# Nanobody variants against a DUF416 domain-containing protein

The target was a DUF416 domain-containing protein from the bacterial family Alteromonadaceae. The site lay along a helical surface and its neighboring loops, where nonpolar side chains sat among several glutamates.

Target sequence: MAKQKLNTFARVRALEGWKAVAFSASLLERMIPNYALFCEVSEYEEPANLRSCLDLVWEAITSPKSKFNIGVQLEKVEVGTPDTQDFDTYGVYPAIDAAIGVAAVLNLLAGDDPQGAVVVSKLSQGSVEAYLLASEEADDDTVKSHPLMEFEIAVQDALLECVEQSSAPKEAAQQLKAIALEEGISNIGLAL

Starting nanobody sequence: EVQLVESGGGVVQPGGSLRLSCAASGFALRRAPIYWYRQAAGIERELIASISLSGGTEYVDSVKGRFTISRDNSENTMYLQMNSLRAEDTGLYYCAALASVRLRPEKYWGQGTLVTVSS

Here is the predicted structure of the unmutated complex.
Amino acid sequence: MAKQKLNTFARVRALEGWKAVAFSASLLERMIPNYALFCEVSEYEEPANLRSCLDLVWEAITSPKSKFNIGVQLEKVEVGTPDTQDFDTYGVYPAIDAAIGVAAVLNLLAGDDPQGAVVVSKLSQGSVEAYLLASEEADDDTVKSHPLMEFEIAVQDALLECVEQSSAPKEAAQQLKAIALEEGISNIGLAL
Amino acid sequence: EVQLVESGGGVVQPGGSLRLSCAASGFALRRAPIYWYRQAAGIERELIASISLSGGTEYVDSVKGRFTISRDNSENTMYLQMNSLRAEDTGLYYCAALASVRLRPEKYWGQGTLVTVSS
């Protein structure tokens, strides 16, 4: 039993306020490229630009005067979430996970879902697990120790340490984005 | 080419000390989680110490307080300082790193260095 794995969700659950939002947003920086690729490959045009939504989330915690209609963004994310019945490509699944994650951080920001950071943490890890199983790079016995999964957990731990030690949202946002994107891959290993 | 090369294993009396070294090439240690594992005869390889991406250290209970993992980024080398050695510490010790080379995270292993704790 790895001590690192046992502590991740508990530490995420303990985050409060802007730190919970910033942690979630930084993980979503690694997930929304999967949505963007799906949209490009499948020629999926939709009203929710997850990039724009996530930018508004960052702005809300880094700029005290910034305001936007969260309900409008949640509706756009819902409309922009692809239906698995309409697509044959595996890419639809990580795209849906990214969309659900953006909805979770929007609800967290609105105060409607205090577990939103844990949801995003679990979605990101779950997206990696599902990808490894579907691609047959791992099975039920090996998926949790696969290097891509270990890297996902290592990134989450680094984001946690950064946000736990931060007192200024603007500096935290800059550092968190750097950590999230430093290796140039999405959570499921796609080149950015 | 990625390489991890251990050194510093040997025979030591109970209560003694050893320092294991692991030189890395082909990637920067500062950008990877790093680990020490050990394998006693007839037992699966076990993680005993680690440094996370953020620099945090973790140890299994059986070595906590006696072993110290560290790294020297300028020498691209990780270490395991082993104090108060016991007979049950006998085994092959492996360094490992989770490095993203060519945009693909992989776990890289050293060859192992033998530590024998005996009278």

All structures and binding effects described here were predicted by computation, and none was measured in a laboratory. Residues are numbered sequentially along each chain, without an antibody numbering scheme. Each step made one mutation in the binder and was compared with the parent sequence, meaning the best design up to that point.

## CDR3 against the helix at target F151

The first step was L98V, in the binder's third antigen-binding loop, CDR3. L98 rested against target P147, E150 and F151. The mutation was predicted to be deleterious, and the variant could not be placed reliably on the target. Valine is shorter than leucine and branches closer to the backbone, so it may have fallen short of this surface.

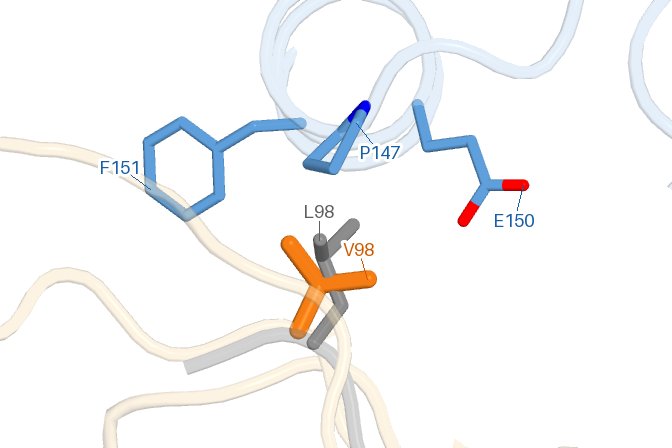
L98V is shown with the old side chain in gray, the new one in orange, and target P147, E150 and F151 in blue. Each close-up shows one of several predicted models, with close polar atoms joined by dashes; the discussion ignores those that don't recur across predictions.

L98W exchanged the same leucine, with its contacts to target P147, E150 and F151, for a large aromatic residue. The modelled interface deteriorated, leaving no dependable picture of the tryptophan's contacts. Since a smaller and a larger nonpolar residue both fared worse, shape probably mattered here as well as hydrophobicity. L98 stayed.

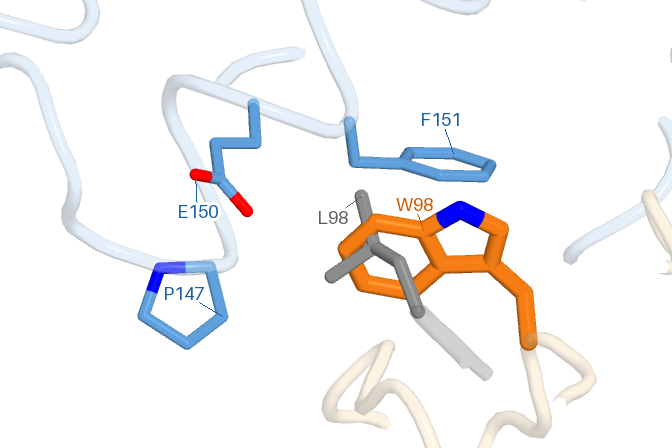
L98W is shown with target P147, E150 and F151.

## CDR1 and CDR3 beside the acidic loop

In CDR1, R31W replaced an arginine that formed salt bridges with target E182 and E183 and also lay against E183. This step was predicted to be deleterious and was not kept. The binder's placement became uncertain, but loss of charge pairing was a plausible cause, because tryptophan cannot offset the negative charge of a glutamate.

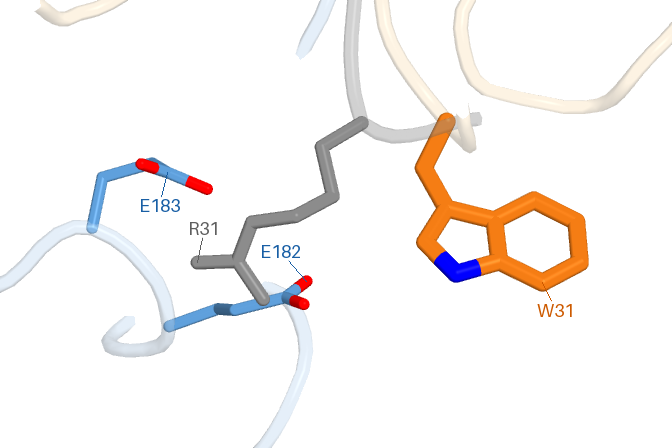
R31W, laid onto the parent's pose, is shown with target E182 and E183.

S100E changed a CDR3 serine that sat against target E183. The modelled interface worsened, and the serine was retained. No trustworthy arrangement of the complex emerged, although a new carboxylate so near E183 would be expected to repel it.

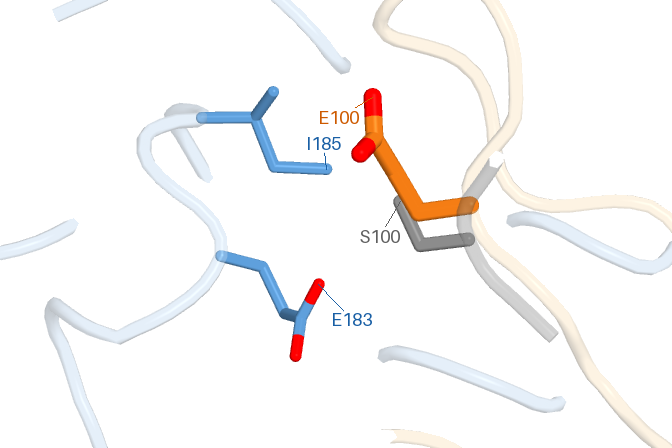
S100E is shown with target E183 and I185.

## CDR3 near target E137 and P147

R104N substituted a short, neutral amide for the binder arginine that made a salt bridge with target E137. It was predicted to be deleterious. The asparagine's contacts could not be assigned, but it lacked both the charge and the reach that the bridge probably required.

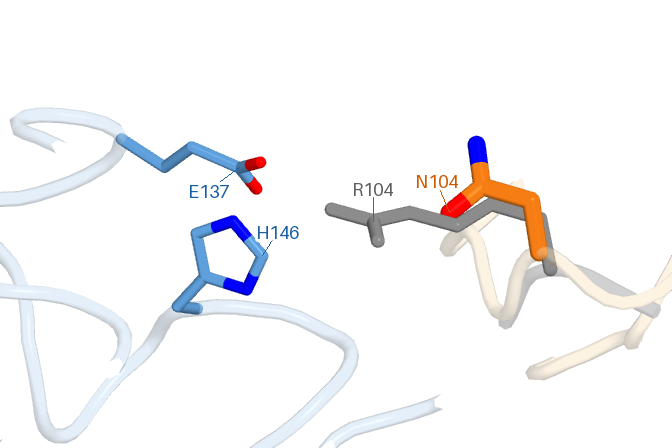
R104N is shown with target E137 and H146.

R104H put histidine in place of that same partner of target E137. The modelled interface deteriorated, with no well-defined binding geometry. Histidine is shorter than arginine and mostly uncharged at neutral pH, so both replacements were consistent with a preference for a long, positive side chain in this parent.

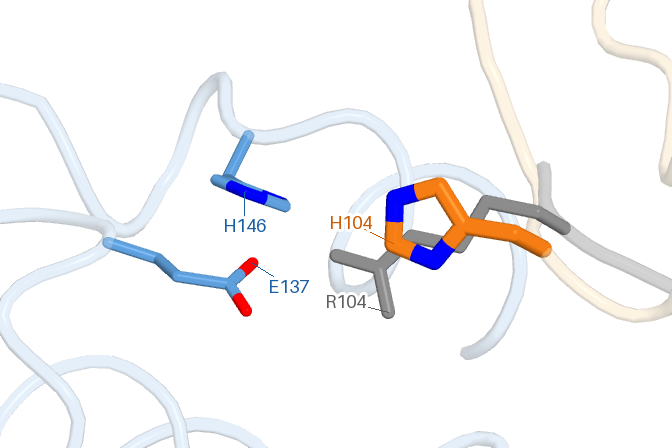
R104H is shown with target E137 and H146.

E106Y introduced an aromatic ring where the binder's glutamate only grazed target P147. The mutation was predicted to be deleterious, and the model did not settle on a clear placement. The glutamate's marginal contact did not explain the loss.

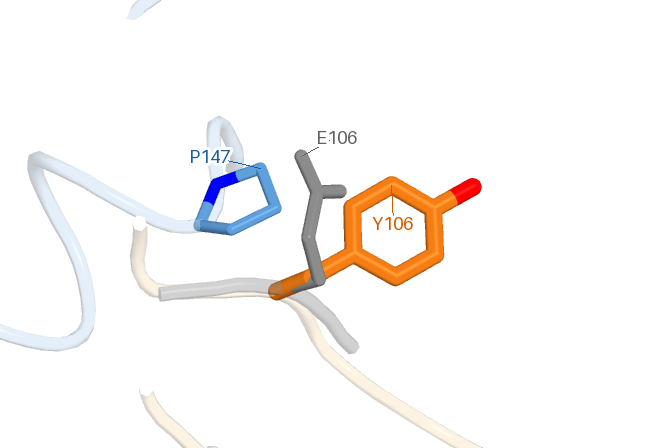
E106Y is shown with target P147.

E106I replaced the same glutamate, at the fringe of target P147, with a branched aliphatic residue. This was predicted to be neutral, although the docking was uncertain. The parent sequence was left as it was.

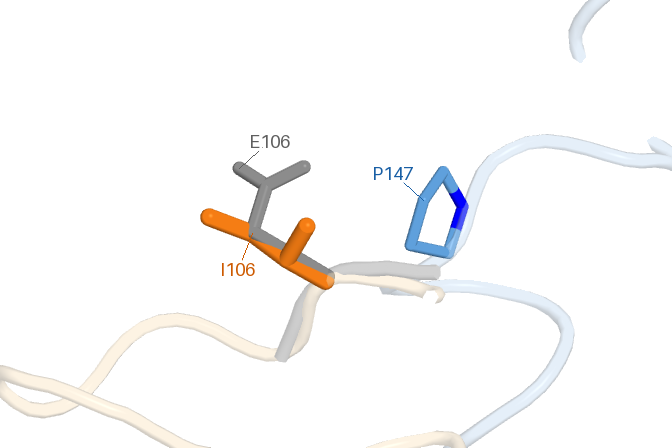
E106I is shown with target P147.

E106L placed leucine, an isomer of isoleucine, at this point of faint contact with target P147. The modelled interface deteriorated, and its geometry was again unreliable. The contacts offered no reason why the isomers differed. None of these hydrophobic replacements helped, and the starting design remained the parent sequence.

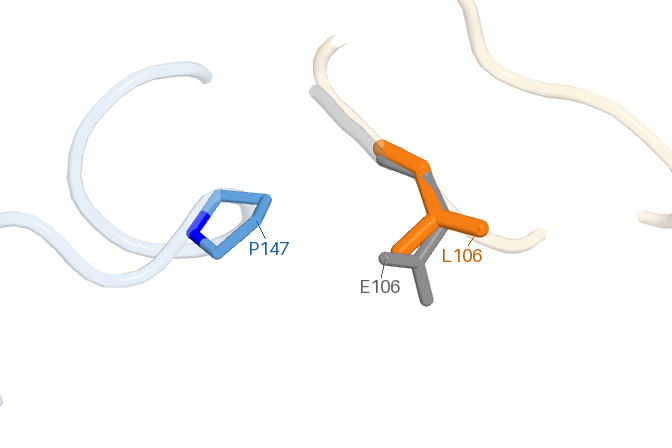
E106L is shown with target P147.

## CDR3 between helix and loop

S100V exchanged the binder serine lying against target E183 for a small nonpolar residue. The modelled interface improved greatly. V100 kept the contact with E183 and also met target F151, while binder L53 gained contact with target A158.

Valine probably filled space beside the aromatic ring without burying a hydroxyl group or adding charge near E183. That interpretation also fitted the poor result with glutamate at this position. S100V was carried forward into the parent sequence.

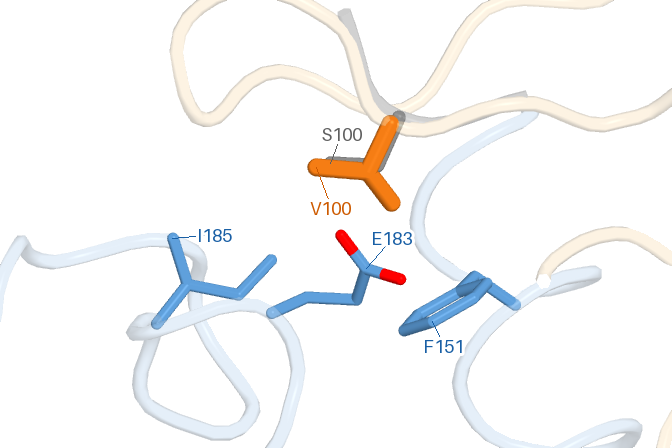
S100V is shown with target F151, E183 and I185.

## CDR2 near target E161

S54L replaced a CDR2 serine that touched target A158 and E161 and formed a hydrogen bond with E161. The mutation was predicted to be beneficial. L54 lost the hydrogen bond but still lay against A158 and E161, and it extended to target C162 and I179.

The added nonpolar burial probably outweighed the lost bond. Hydrogen bonds near a protein surface often contribute little, because water can satisfy the same groups when the partners are apart. The parent sequence became S54L+S100V.

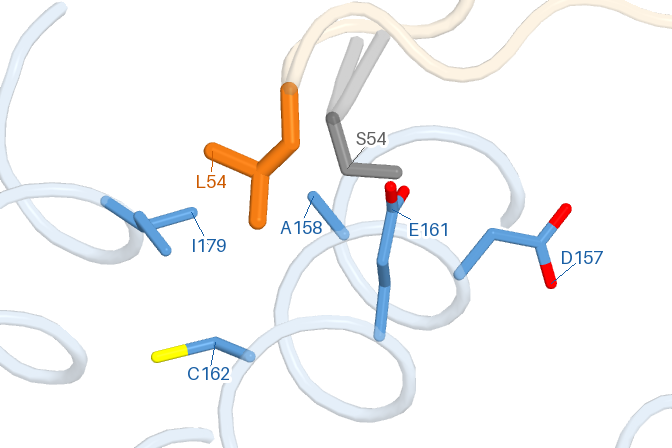
S54L is shown with target D157, A158, E161, C162 and I179.

## Prolines in CDR3 and CDR1

P105Y changed a CDR3 proline nestled among target L148, F151 and I185. The modelled interface deteriorated sharply, and no credible placement was found for the variant. Tyrosine may have been too bulky for this space, and removing proline's backbone constraint may also have loosened the loop. P105 was kept.

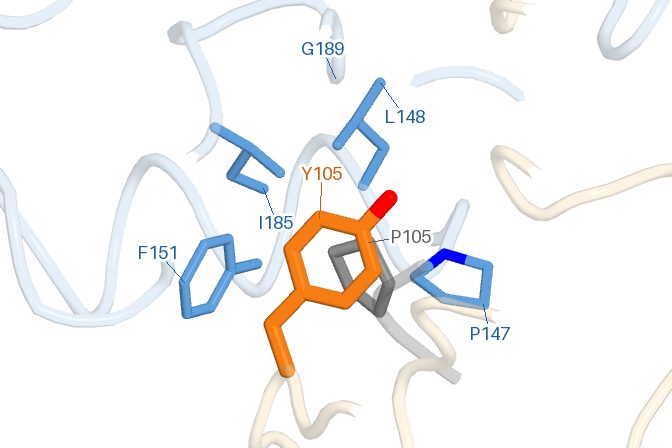
P105Y is shown with target P147, L148, F151, I185 and G189.

P33K changed a CDR1 proline that made only glancing contact with target A154. This step was predicted to be beneficial. K33 itself hardly reached A154 either, but binder L53 gained contact with target F151, and the backbone of binder G56 formed a hydrogen bond with target E161.

The lysine's own contacts did not account for the gain. One possibility was that releasing the proline constraint let the neighboring CDR2 settle more closely onto the helix. The parent sequence became P33K+S54L+S100V.

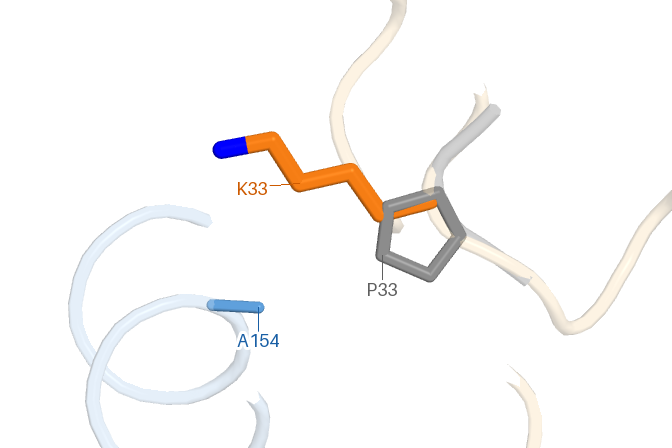
P33K is shown with target A154.

## CDR1 at the acidic loop and CDR2 on the helix

R31G removed the binder side chain that, in this parent, leaned on target E182 and formed salt bridges with E182 and E183. It was predicted to be strongly deleterious. G31 kept only a trace of contact with E183. Glycine may also have made the loop more flexible, but the feature it shared with tryptophan was the missing positive charge, which pointed to the salt bridges as the likely explanation. R31 was retained.

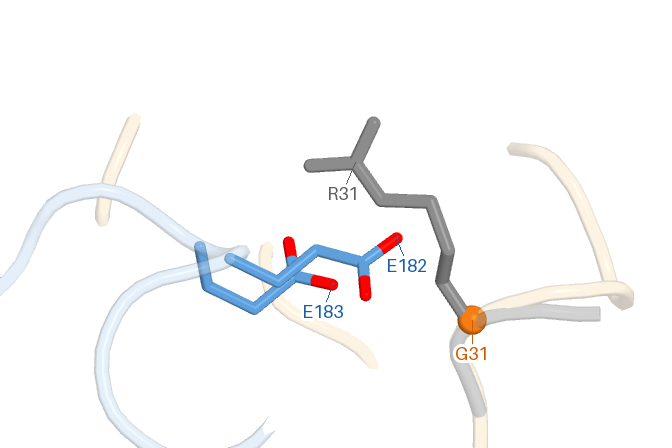
R31G is shown with target E182 and E183.

L53F enlarged a CDR2 leucine seated on target F151, A154 and V155. The modelled interface deteriorated markedly, and the mutation was discarded. F53 kept those neighbors and added target A158, but binder V100 lost a contact with target I185 that it had in the parent. The rigid ring may have shifted the binder enough to disturb CDR3, illustrating how extra contact at one position can accompany a poorer fit overall.

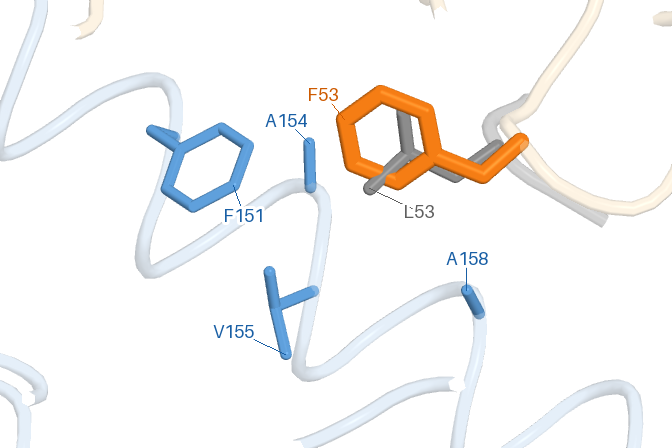
L53F is shown with target F151, A154, V155 and A158.

## The whole interface

The best design was P33K+S54L+S100V, whose modelled interface was far better than that of the starting design and was predicted with confidence.

Final nanobody sequence: EVQLVESGGGVVQPGGSLRLSCAASGFALRRAKIYWYRQAAGIERELIASISLLGGTEYVDSVKGRFTISRDNSENTMYLQMNSLRAEDTGLYYCAALAVVRLRPEKYWGQGTLVTVSS

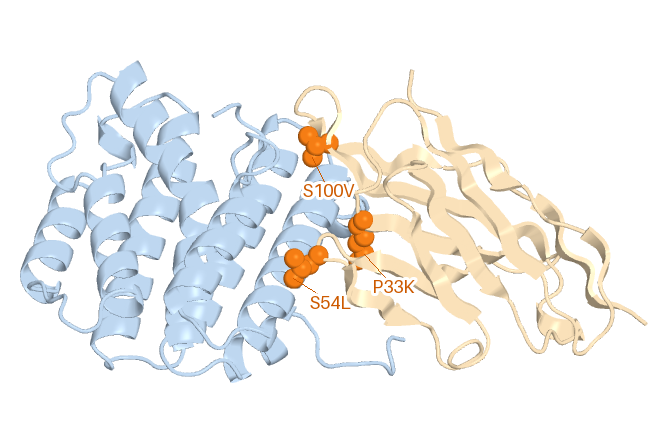
The final complex is shown with the target in pale blue, the binder in pale orange, and the side chains of P33K+S54L+S100V as orange spheres.

The predictions favored closely fitted nonpolar side chains around target F151, supplied by binder L53, L98, V100 and P105. Binder V100, L103 and P105 also covered target I185. A small hydrophobic residue suited position 100, whereas position 54 had room for a leucine reaching target C162 and I179. Lysine was preferred to proline at position 33, probably through an indirect effect.

Around this core, the predictions favored positive or hydrogen-bonding partners for the target's glutamates. Binder R31 paired with E182 and E183, R30 with E182, and K107 with E150, while binder S52 and the G56 backbone formed hydrogen bonds with E161. Of these binder residues, only R31 was tested by mutation. Arginine was also preferred at position 104 in the starting design, although its bridge to target E137 was not among the final contacts.

The changes to avoid, according to these models, were removing the positive charge at binder position 31, adding a negative charge at 100, shortening L98, and placing bulky aromatic rings at 53, 98 or 105. Added hydrophobicity brought no benefit at the peripheral position 106, and appeared to help only where the side chain matched the space the target offered.